Engineer: This site on SycD, the Pseudomonas type III secretion chaperone for YopD, mixes greasy and aromatic side chains with lysine and arginine. How does a small binder cover the nonpolar surface while accommodating those charges?

The target is: MSGPKEALKEMSESGNEQVQGLYAHACRFQEQGRLEEAEKLFRFLCIYDFYNSHYWMGLAAVYQVSGRYRKAIELYAVAFAQDRDDYRPMFYTGECQLALGAHAKARDCFEYVLEQAAHGELPRRSRAYLEDLSAGAIQ

The starting minibinder, 63 residues long, is: MSKKEKKLRKFLKKHAKERLKIVKEREKQGGSGAVVLPMVRPFIEDFLEDLDEDDDDDDDDDD

Predicted complex (target, then binder):
Amino acid sequence: MSGPKEALKEMSESGNEQVQGLYAHACRFQEQGRLEEAEKLFRFLCIYDFYNSHYWMGLAAVYQVSGRYRKAIELYAVAFAQDRDDYRPMFYTGECQLALGAHAKARDCFEYVLEQAAHGELPRRSRAYLEDLSAGAIQ
Amino acid sequence: MSKKEKKLRKFLKKHAKERLKIVKEREKQGGSGAVVLPMVRPFIEDFLEDLDEDDDDDDDDDD
Repeated sequence: MSGPKEALKEMSESGNEQVQGLYAHACRFQEQGRLEEAEKLFRFLCIYDFYNSHYWMGLAAVYQVSGRYRKAIELYAVAFAQDRDDYRPMFYTGECQLALGAHAKARDCFEYVLEQAAHGELPRRSRAYLEDLSAGAIQ
Repeated sequence: MSKKEKKLRKFLKKHAKERLKIVKEREKQGGSGAVVLPMVRPFIEDFLEDLDEDDDDDDDDDD
């Protein structure tokens, strides 16, 4: 597969069916650690269908892995505003707040996740973070 | 810049400008129930601004 410019060029030449293909390319670039390329595709996806929370989640994750935590938090907030039943943006916001040293805000995020779900990977990790915060283990 | 890259930039600009118009219209017509729109508008504006910088930037050194 070529870079993100090639994927966007395929879309620009014709059909609307390329949007799901474009999302798959963005996710693949992210998995490969090609964060700048993933960012370009996710930015366009977010503009193309700005009511799709998955696109905002994808872009936020790219910023989080890149260490751009405040930007990631802003984009997770967009995703959360669009799908309030999805607690994942709040979990990742909590991780970004930890990275910024905002421990009280991080605690609020993880407690919210546990209020939404008792089981699953993210609730388990939220509980572990809260235990570490209570023990003073996180720094 | 290649002919294909210029076509891609025009495509991106066209879609981003159209989406910006939709967002502005919904904000003006009292679509205030859509919490996301005030967050989306500056995001699209920044995207368009970045595309204008790419128009001026051929990766040439201005030294």

Analyst: Its first helix, connecting loop and second helix all touch the target. Every structure and binding change here is a computer's prediction rather than a measurement. Each mutant is compared with the parent, meaning the best design so far.

Engineer: Take K to Q at position 4, F to Q at 11, R to F at 19 and F to D at 43. In the first helix, K4 grazes target K9, F11 meets target S12, and R19 lies against target I47 and F50, hydrogen-bonding to Y48's backbone. In the second, F43 nestles among target R43, C46, I47, W56, L59 and L75.

Analyst: Predicted binding is greatly reduced, and no reliable pose emerges. Burying a carboxylate in that largely nonpolar pocket is probably costly, though the other mutations could contribute.

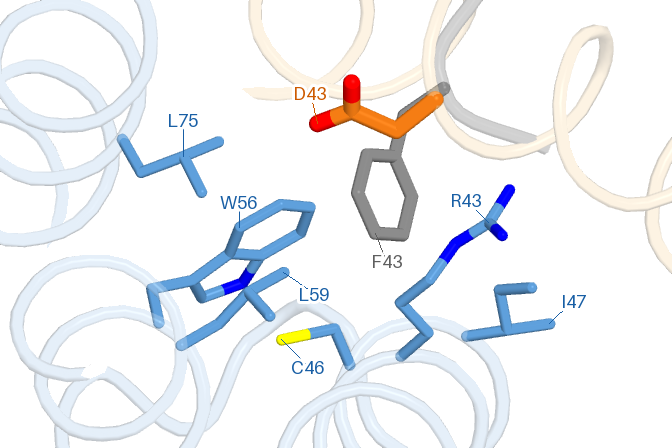
F to D at position 43, overlaid on the parent's pose near target I47, W56 and L59, with the old side chain gray, the new orange and target residues blue. Each close-up shows one of several predicted models, with close polar atoms joined by dashes; a bond that most other predictions lack is treated as absent in the text.

Engineer: What about K to Y at position 4, R to E at 26, F to E at 43 and I to V at 44? Binder R26 brushes target Y51, and I44 rests on target I47.

Analyst: This mutant also underperforms badly in silico, with no trustworthy pose. An acid at 43 is again the suspect, but it isn't isolated.

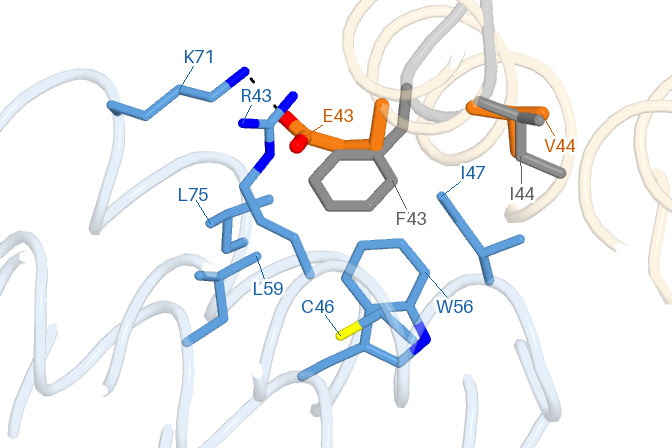
F to E at position 43 and I to V at 44, with target C46, I47, W56 and L59.

Engineer: And F to Y at position 43 alone, in that same pocket?

Analyst: Predicted binding is reduced. Tyrosine keeps target W56 and L75 but loses R43, C46, I47 and L59. The pocket seems to have trouble accommodating even an added hydroxyl.

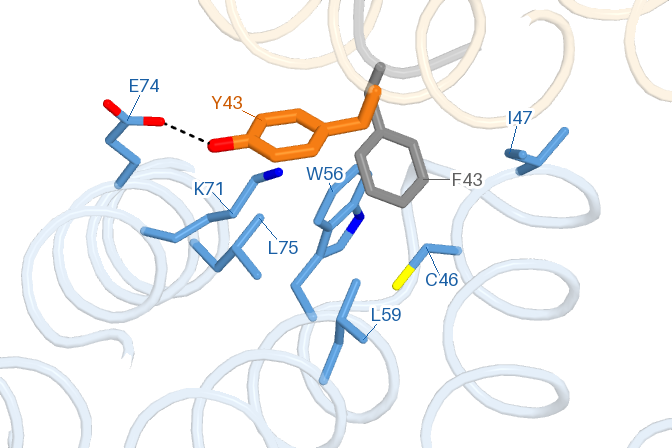
F to Y at position 43, with target I47, W56, L59 and L75.

Engineer: Consider F to L at position 11, V to A at 36, L to K at 37 and F to Y at 47. In the loop, V36 touches target Y51, V78 and Q82, and L37 touches F50 and Y51. Binder F47 lies on target R43 and I47.

Analyst: The predicted loss is large. The pose moves, L11 and A36 find no stable partner, and K37 meets target V78. Binder Y47 keeps the old contacts and adds target F44, so weaker packing by the loop may matter more.

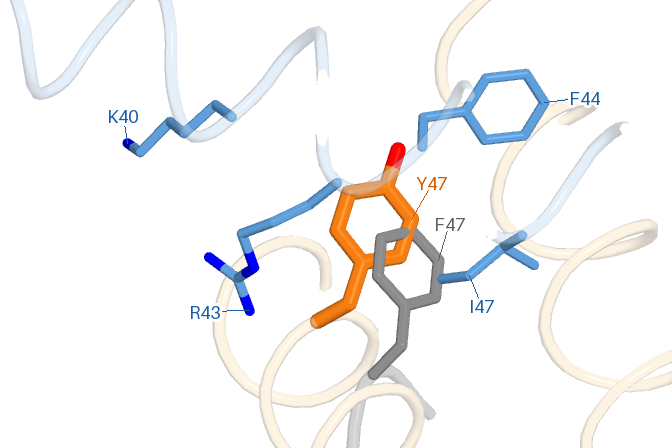
F to Y at position 47, with target R43, F44 and I47.

Engineer: Does K to R at position 4, barely reaching target K9, matter?

Analyst: Predicted binding is essentially unchanged. Arginine forms a salt bridge with target E6 but sits near positively charged K9, so attraction and repulsion may cancel.

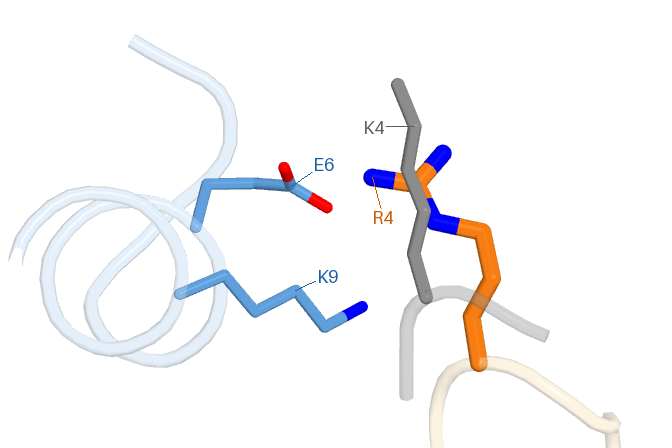
K to R at position 4, with target E6 and K9.

Engineer: How about V to H at position 36, against target Y51, V78 and Q82?

Analyst: It performs about like the parent in silico. Histidine only skims target Y51, but the binder shifts and gains contacts elsewhere, including A16 on target I47, which may compensate.

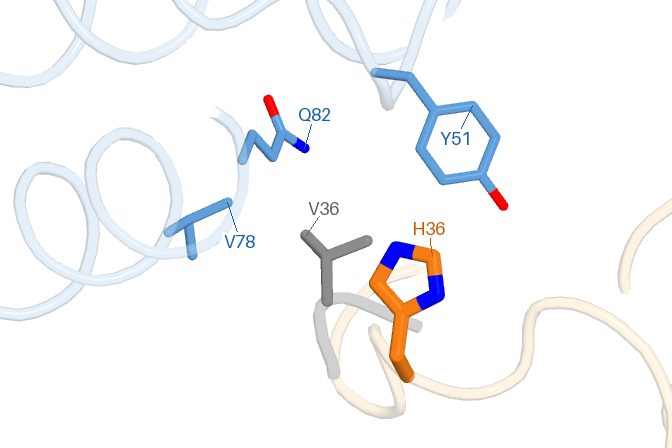
V to H at position 36, with target Y51, V78 and Q82.

Engineer: In the second helix, D50 forms a salt bridge with target R43. What does D to T at position 50 do?

Analyst: It underperforms in silico. Threonine is neutral and hardly reaches the arginine, so the lost charge pair is the likely cause.

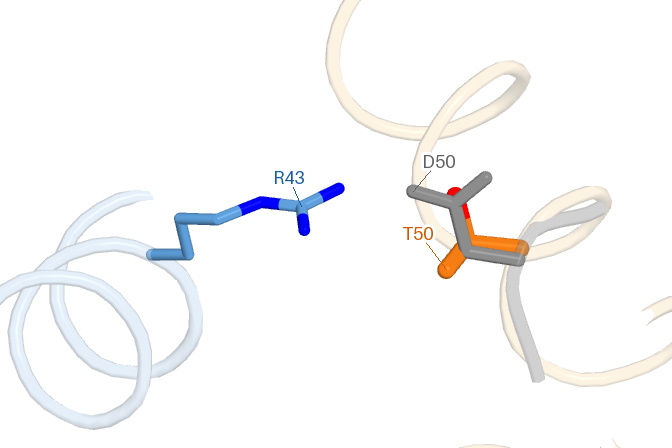
D to T at position 50, with target R43.

Engineer: Combine K to V at position 4, F to W at 11, F to Y at 43 and D to Q at 50, at the contacts with target K9, S12, the pocket and R43.

Analyst: Predicted binding is sharply reduced, leaving no dependable pose. Tyrosine at 43 is unfavorable by itself, and removing the charge at 50 plausibly compounds that.

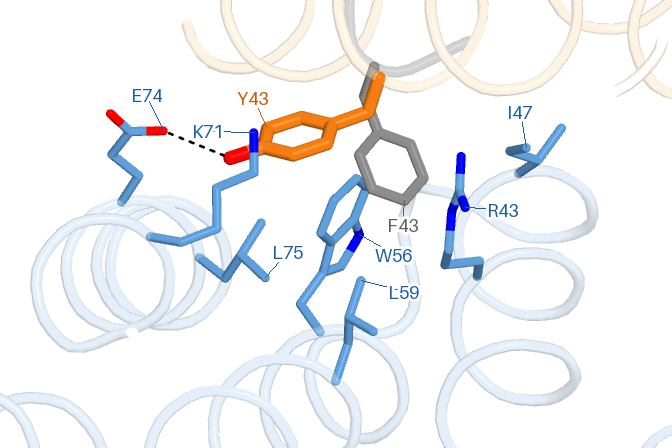
F to Y at position 43, with target R43, I47, W56 and L59.

Engineer: Suppose we make V to F at position 36, again facing target Y51, V78 and Q82.

Analyst: This mutant outperforms the parent in silico and replaces it. Phenylalanine keeps those partners and reaches target A81. A large nonpolar ring probably covers this patch better than valine or the more polar histidine.

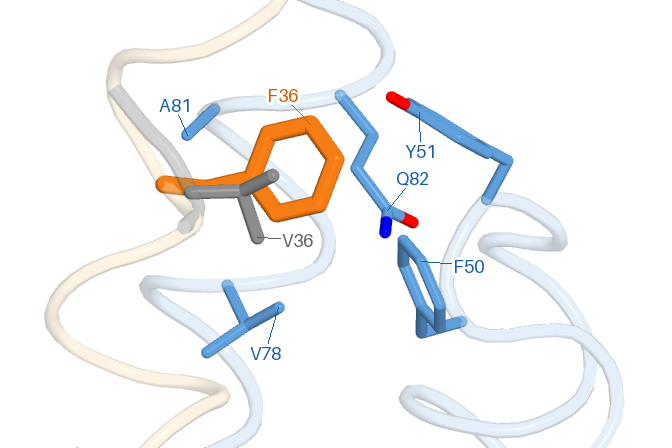
V to F at position 36, with target Y51, V78, A81 and Q82.

Engineer: Then F to W at position 11 alone, where the ring rests on target S12?

Analyst: Predicted binding is reduced. Tryptophan trades S12 for target F44. That aromatic pairing looks reasonable, so the contacts don't explain the loss.

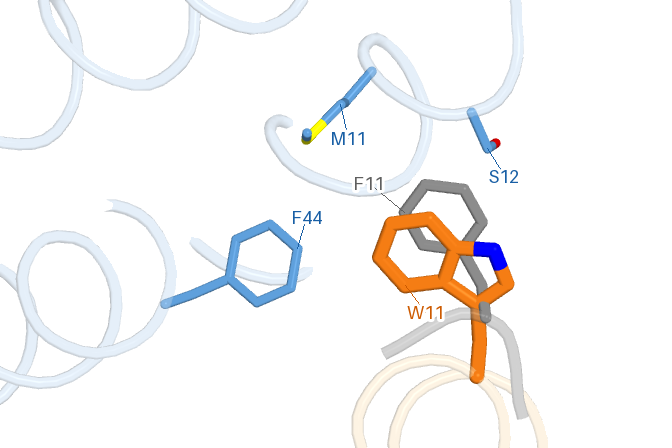
F to W at position 11, with target M11, S12 and F44.

Engineer: Take R to W at position 19, F to S at 36 and M to S at 39. Binder R19 lies along target I47, Y48 and F50, F36 covers its patch, and M39 touches target A77 and V78.

Analyst: It underperforms by a wide margin in silico, and its placement is uncertain. The serines remove nonpolar bulk, while tryptophan cannot mimic arginine's flexible reach. Either could be responsible.

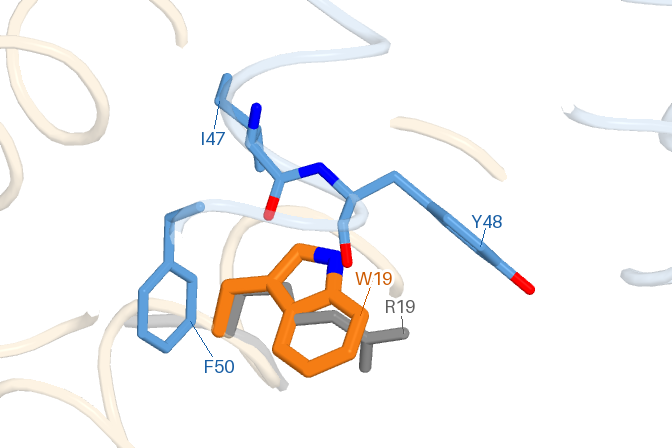
R to W at position 19, overlaid on the parent's pose, with target I47, Y48 and F50.

Engineer: And E to Q at position 18, R to Q at 19 and V to L at 40? E18 has no regular partner, R19 hydrogen-bonds to target Y48's backbone, and V40 touches target F50 and W56.

Analyst: Predicted binding is reduced. Q18 stays unengaged and L40 keeps valine's partners. Q19 hydrogen-bonds to the backbone of target I47 and Y48 but stops packing against Y48 and F50. Arginine's length may matter, though it isn't tested alone.

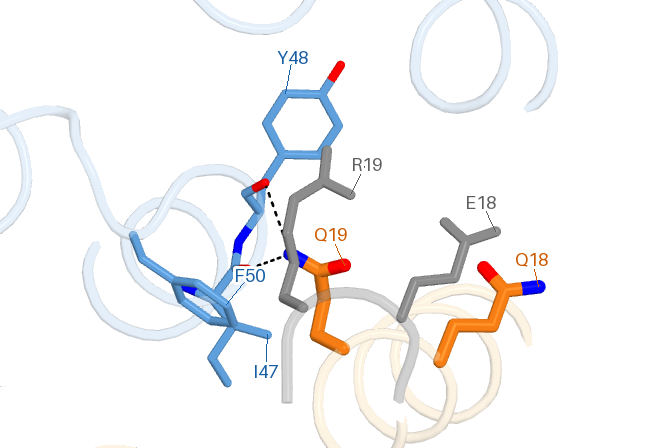
R to Q at position 19 and E to Q at 18, with target I47, Y48 and F50.

Engineer: What of R to N at position 9, K to R at 28 and V to L at 40? Neither R9 nor K28 holds a contact, while V40 sits on target F50 and W56.

Analyst: Predicted binding is improved, and all three carry forward. N9 hydrogen-bonds to target K40, R28 stays free, and L40 keeps the same aromatic partners. The pose shifts, bringing binder F11 onto target Q18. Removing a positive charge near K40 may help, but the credit can't be divided.

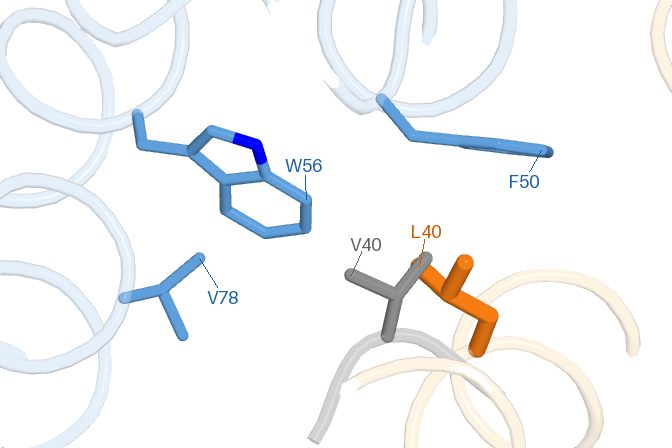
V to L at position 40, with target F50, W56 and V78.

Engineer: Now K to A at position 4, H to Q at 15 and D to N at 63. Of these, only H15 has a steady contact, with target F44.

Analyst: Predicted binding is about the same. Glutamine still lies against F44 and the other two remain unengaged, suggesting that the histidine ring is dispensable.

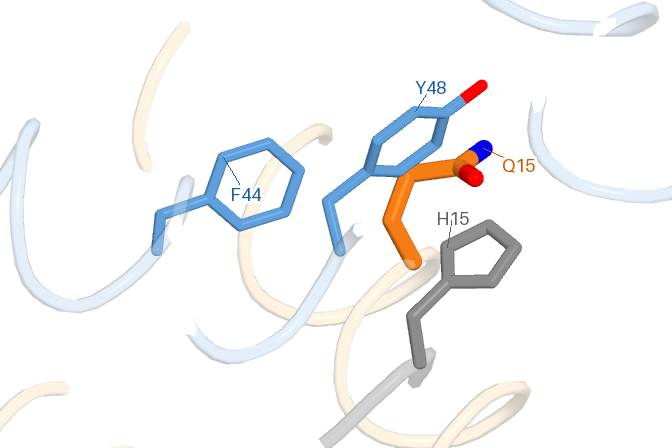
H to Q at position 15, with target F44 and Y48.

Engineer: Try F to W at position 11, L to M at 12, H to Q at 15 and D to E at 54. Binder F11, L12 and H15 surround target F44, with F11 also on Q18 and L12 on K40. D54 pairs with that lysine.

Analyst: The mutant outperforms in silico and becomes the parent. W11 and Q15 both add target Y48, M12 keeps F44, and E54 preserves the salt bridge. Broader aromatic coverage may explain it. Tryptophan alone underperforms in the earlier parent, so any benefit presumably depends on the pose or its neighbors.

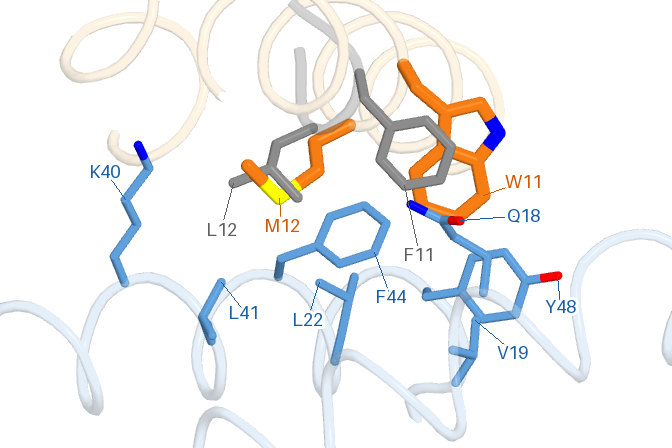
F to W at position 11 and L to M at 12, with target Q18, F44 and Y48.

Engineer: What about K to E at position 7, E to A at 25 and Q to E at 29, first-helix residues without lasting target contacts?

Analyst: Predicted binding is effectively unchanged. The replacements don't engage the target either, which probably explains why their charges matter little.

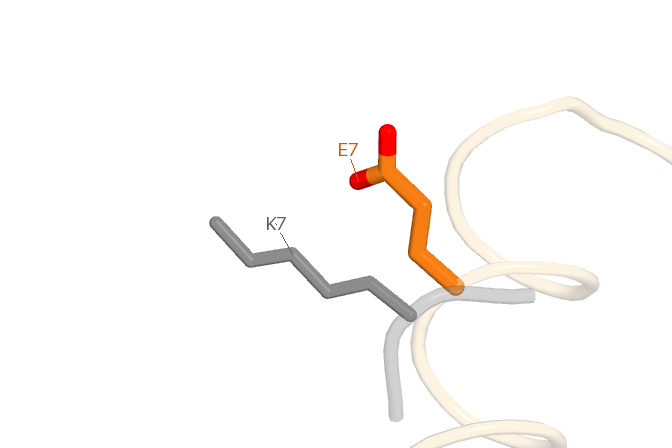
K to E at position 7, with no target residue near enough to draw.

Engineer: Consider R to L at position 19, M to F at 39, D to E at 50 and E to Q at 54. Their current target partners are I47 and Y48, then W56, R43 and K40, respectively.

Analyst: This one underperforms in silico, with a shifted pose. F39 adds target V78 and E50 keeps its salt bridge. However, L19 loses the backbone hydrogen bond and Q54 barely meets K40, and those polar losses plausibly outweigh the added packing.

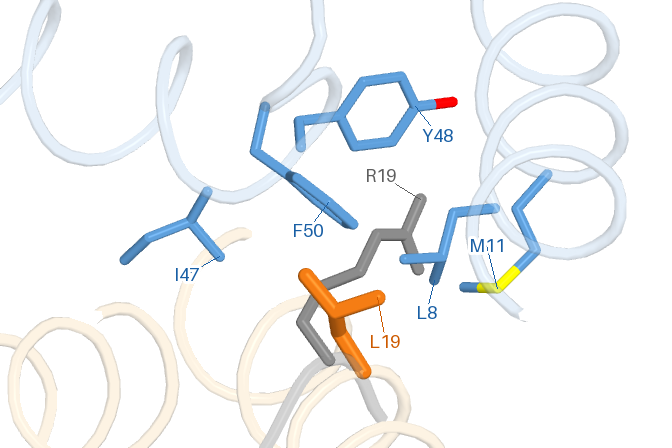
R to L at position 19, with target L8, I47, Y48 and F50.

Engineer: And L to A at position 8, Q to N at 15, R to Y at 26 and V to Y at 35? Binder L8 touches target L22, Q15 touches F44 and Y48, and R26 and V35 skim Y51.

Analyst: There is no clear change in predicted binding. A8 loses contact and N15 keeps its partners. Y26 meets target G3 and P4, while Y35 rests on A81 and hydrogen-bonds to A77's backbone. Gains and losses may balance.

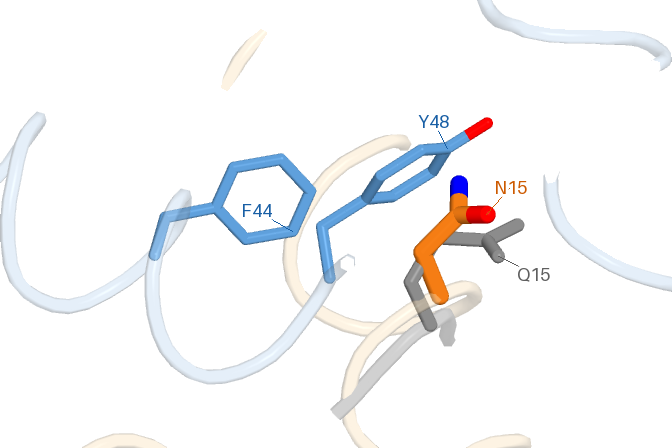
Q to N at position 15, with target F44 and Y48.

Engineer: What does D to N at position 63 do alone, at the tail's tip, where there is no steady contact?

Analyst: Predicted binding is unchanged for practical purposes. Asparagine finds no partner either, so this charge seems unimportant.

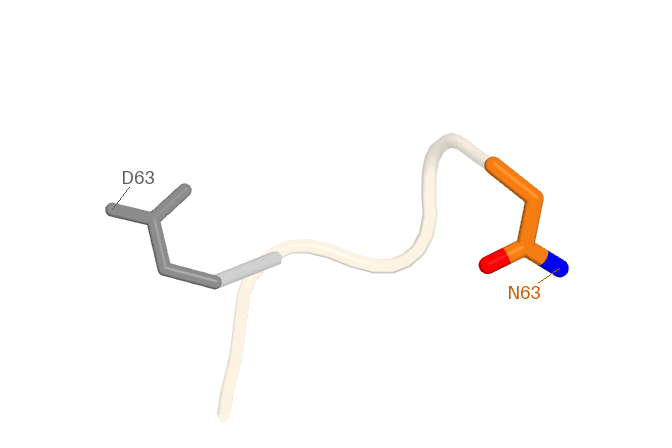
D to N at position 63, with the old binder overlaid on the new pose and no target residue near enough to draw.

Engineer: Which design comes out best overall?

Analyst: The parent carrying N9, W11, M12, Q15, R28, F36, L40 and E54. It far outperforms the start in silico, with a confidently modelled interface.

Its sequence is: MSKKEKKLNKWMKKQAKERLKIVKERERQGGSGAVFLPMLRPFIEDFLEDLDEEDDDDDDDDD

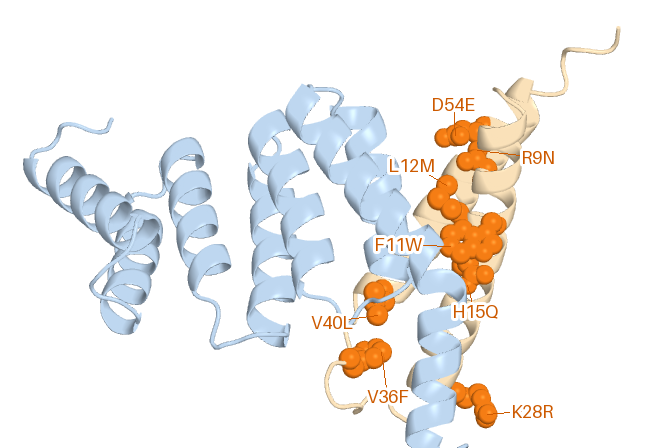
The whole final complex, with the target pale blue, the binder pale orange and side chains that differ from the start as orange spheres.

Engineer: So what does this target want from a binder?

Analyst: The predictions favor a nonpolar core with polar anchors around it. Binder F43 fills the pocket by target C46, I47, W56 and L59, supported by M39, L40, I44 and F47. Binder W11, M12 and Q15 cover target F44, with W11 and Q15 reaching Y48, though tryptophan is favored only in combination. Phenylalanine at 36 helps when introduced, but its contacts aren't consistent in the final design.

Around that core, the predictions favor acids at 50 and 54 facing target R43 and K40, N9 hydrogen-bonded to K40, and arginine at 19 reaching target Y48's backbone. They disfavor a hydroxyl at 43 and losing the acid at 50. On evidence from combined mutations only, they also argue against charge at 43, replacing R19, neutralizing 54 and shrinking the loop's nonpolar side chains.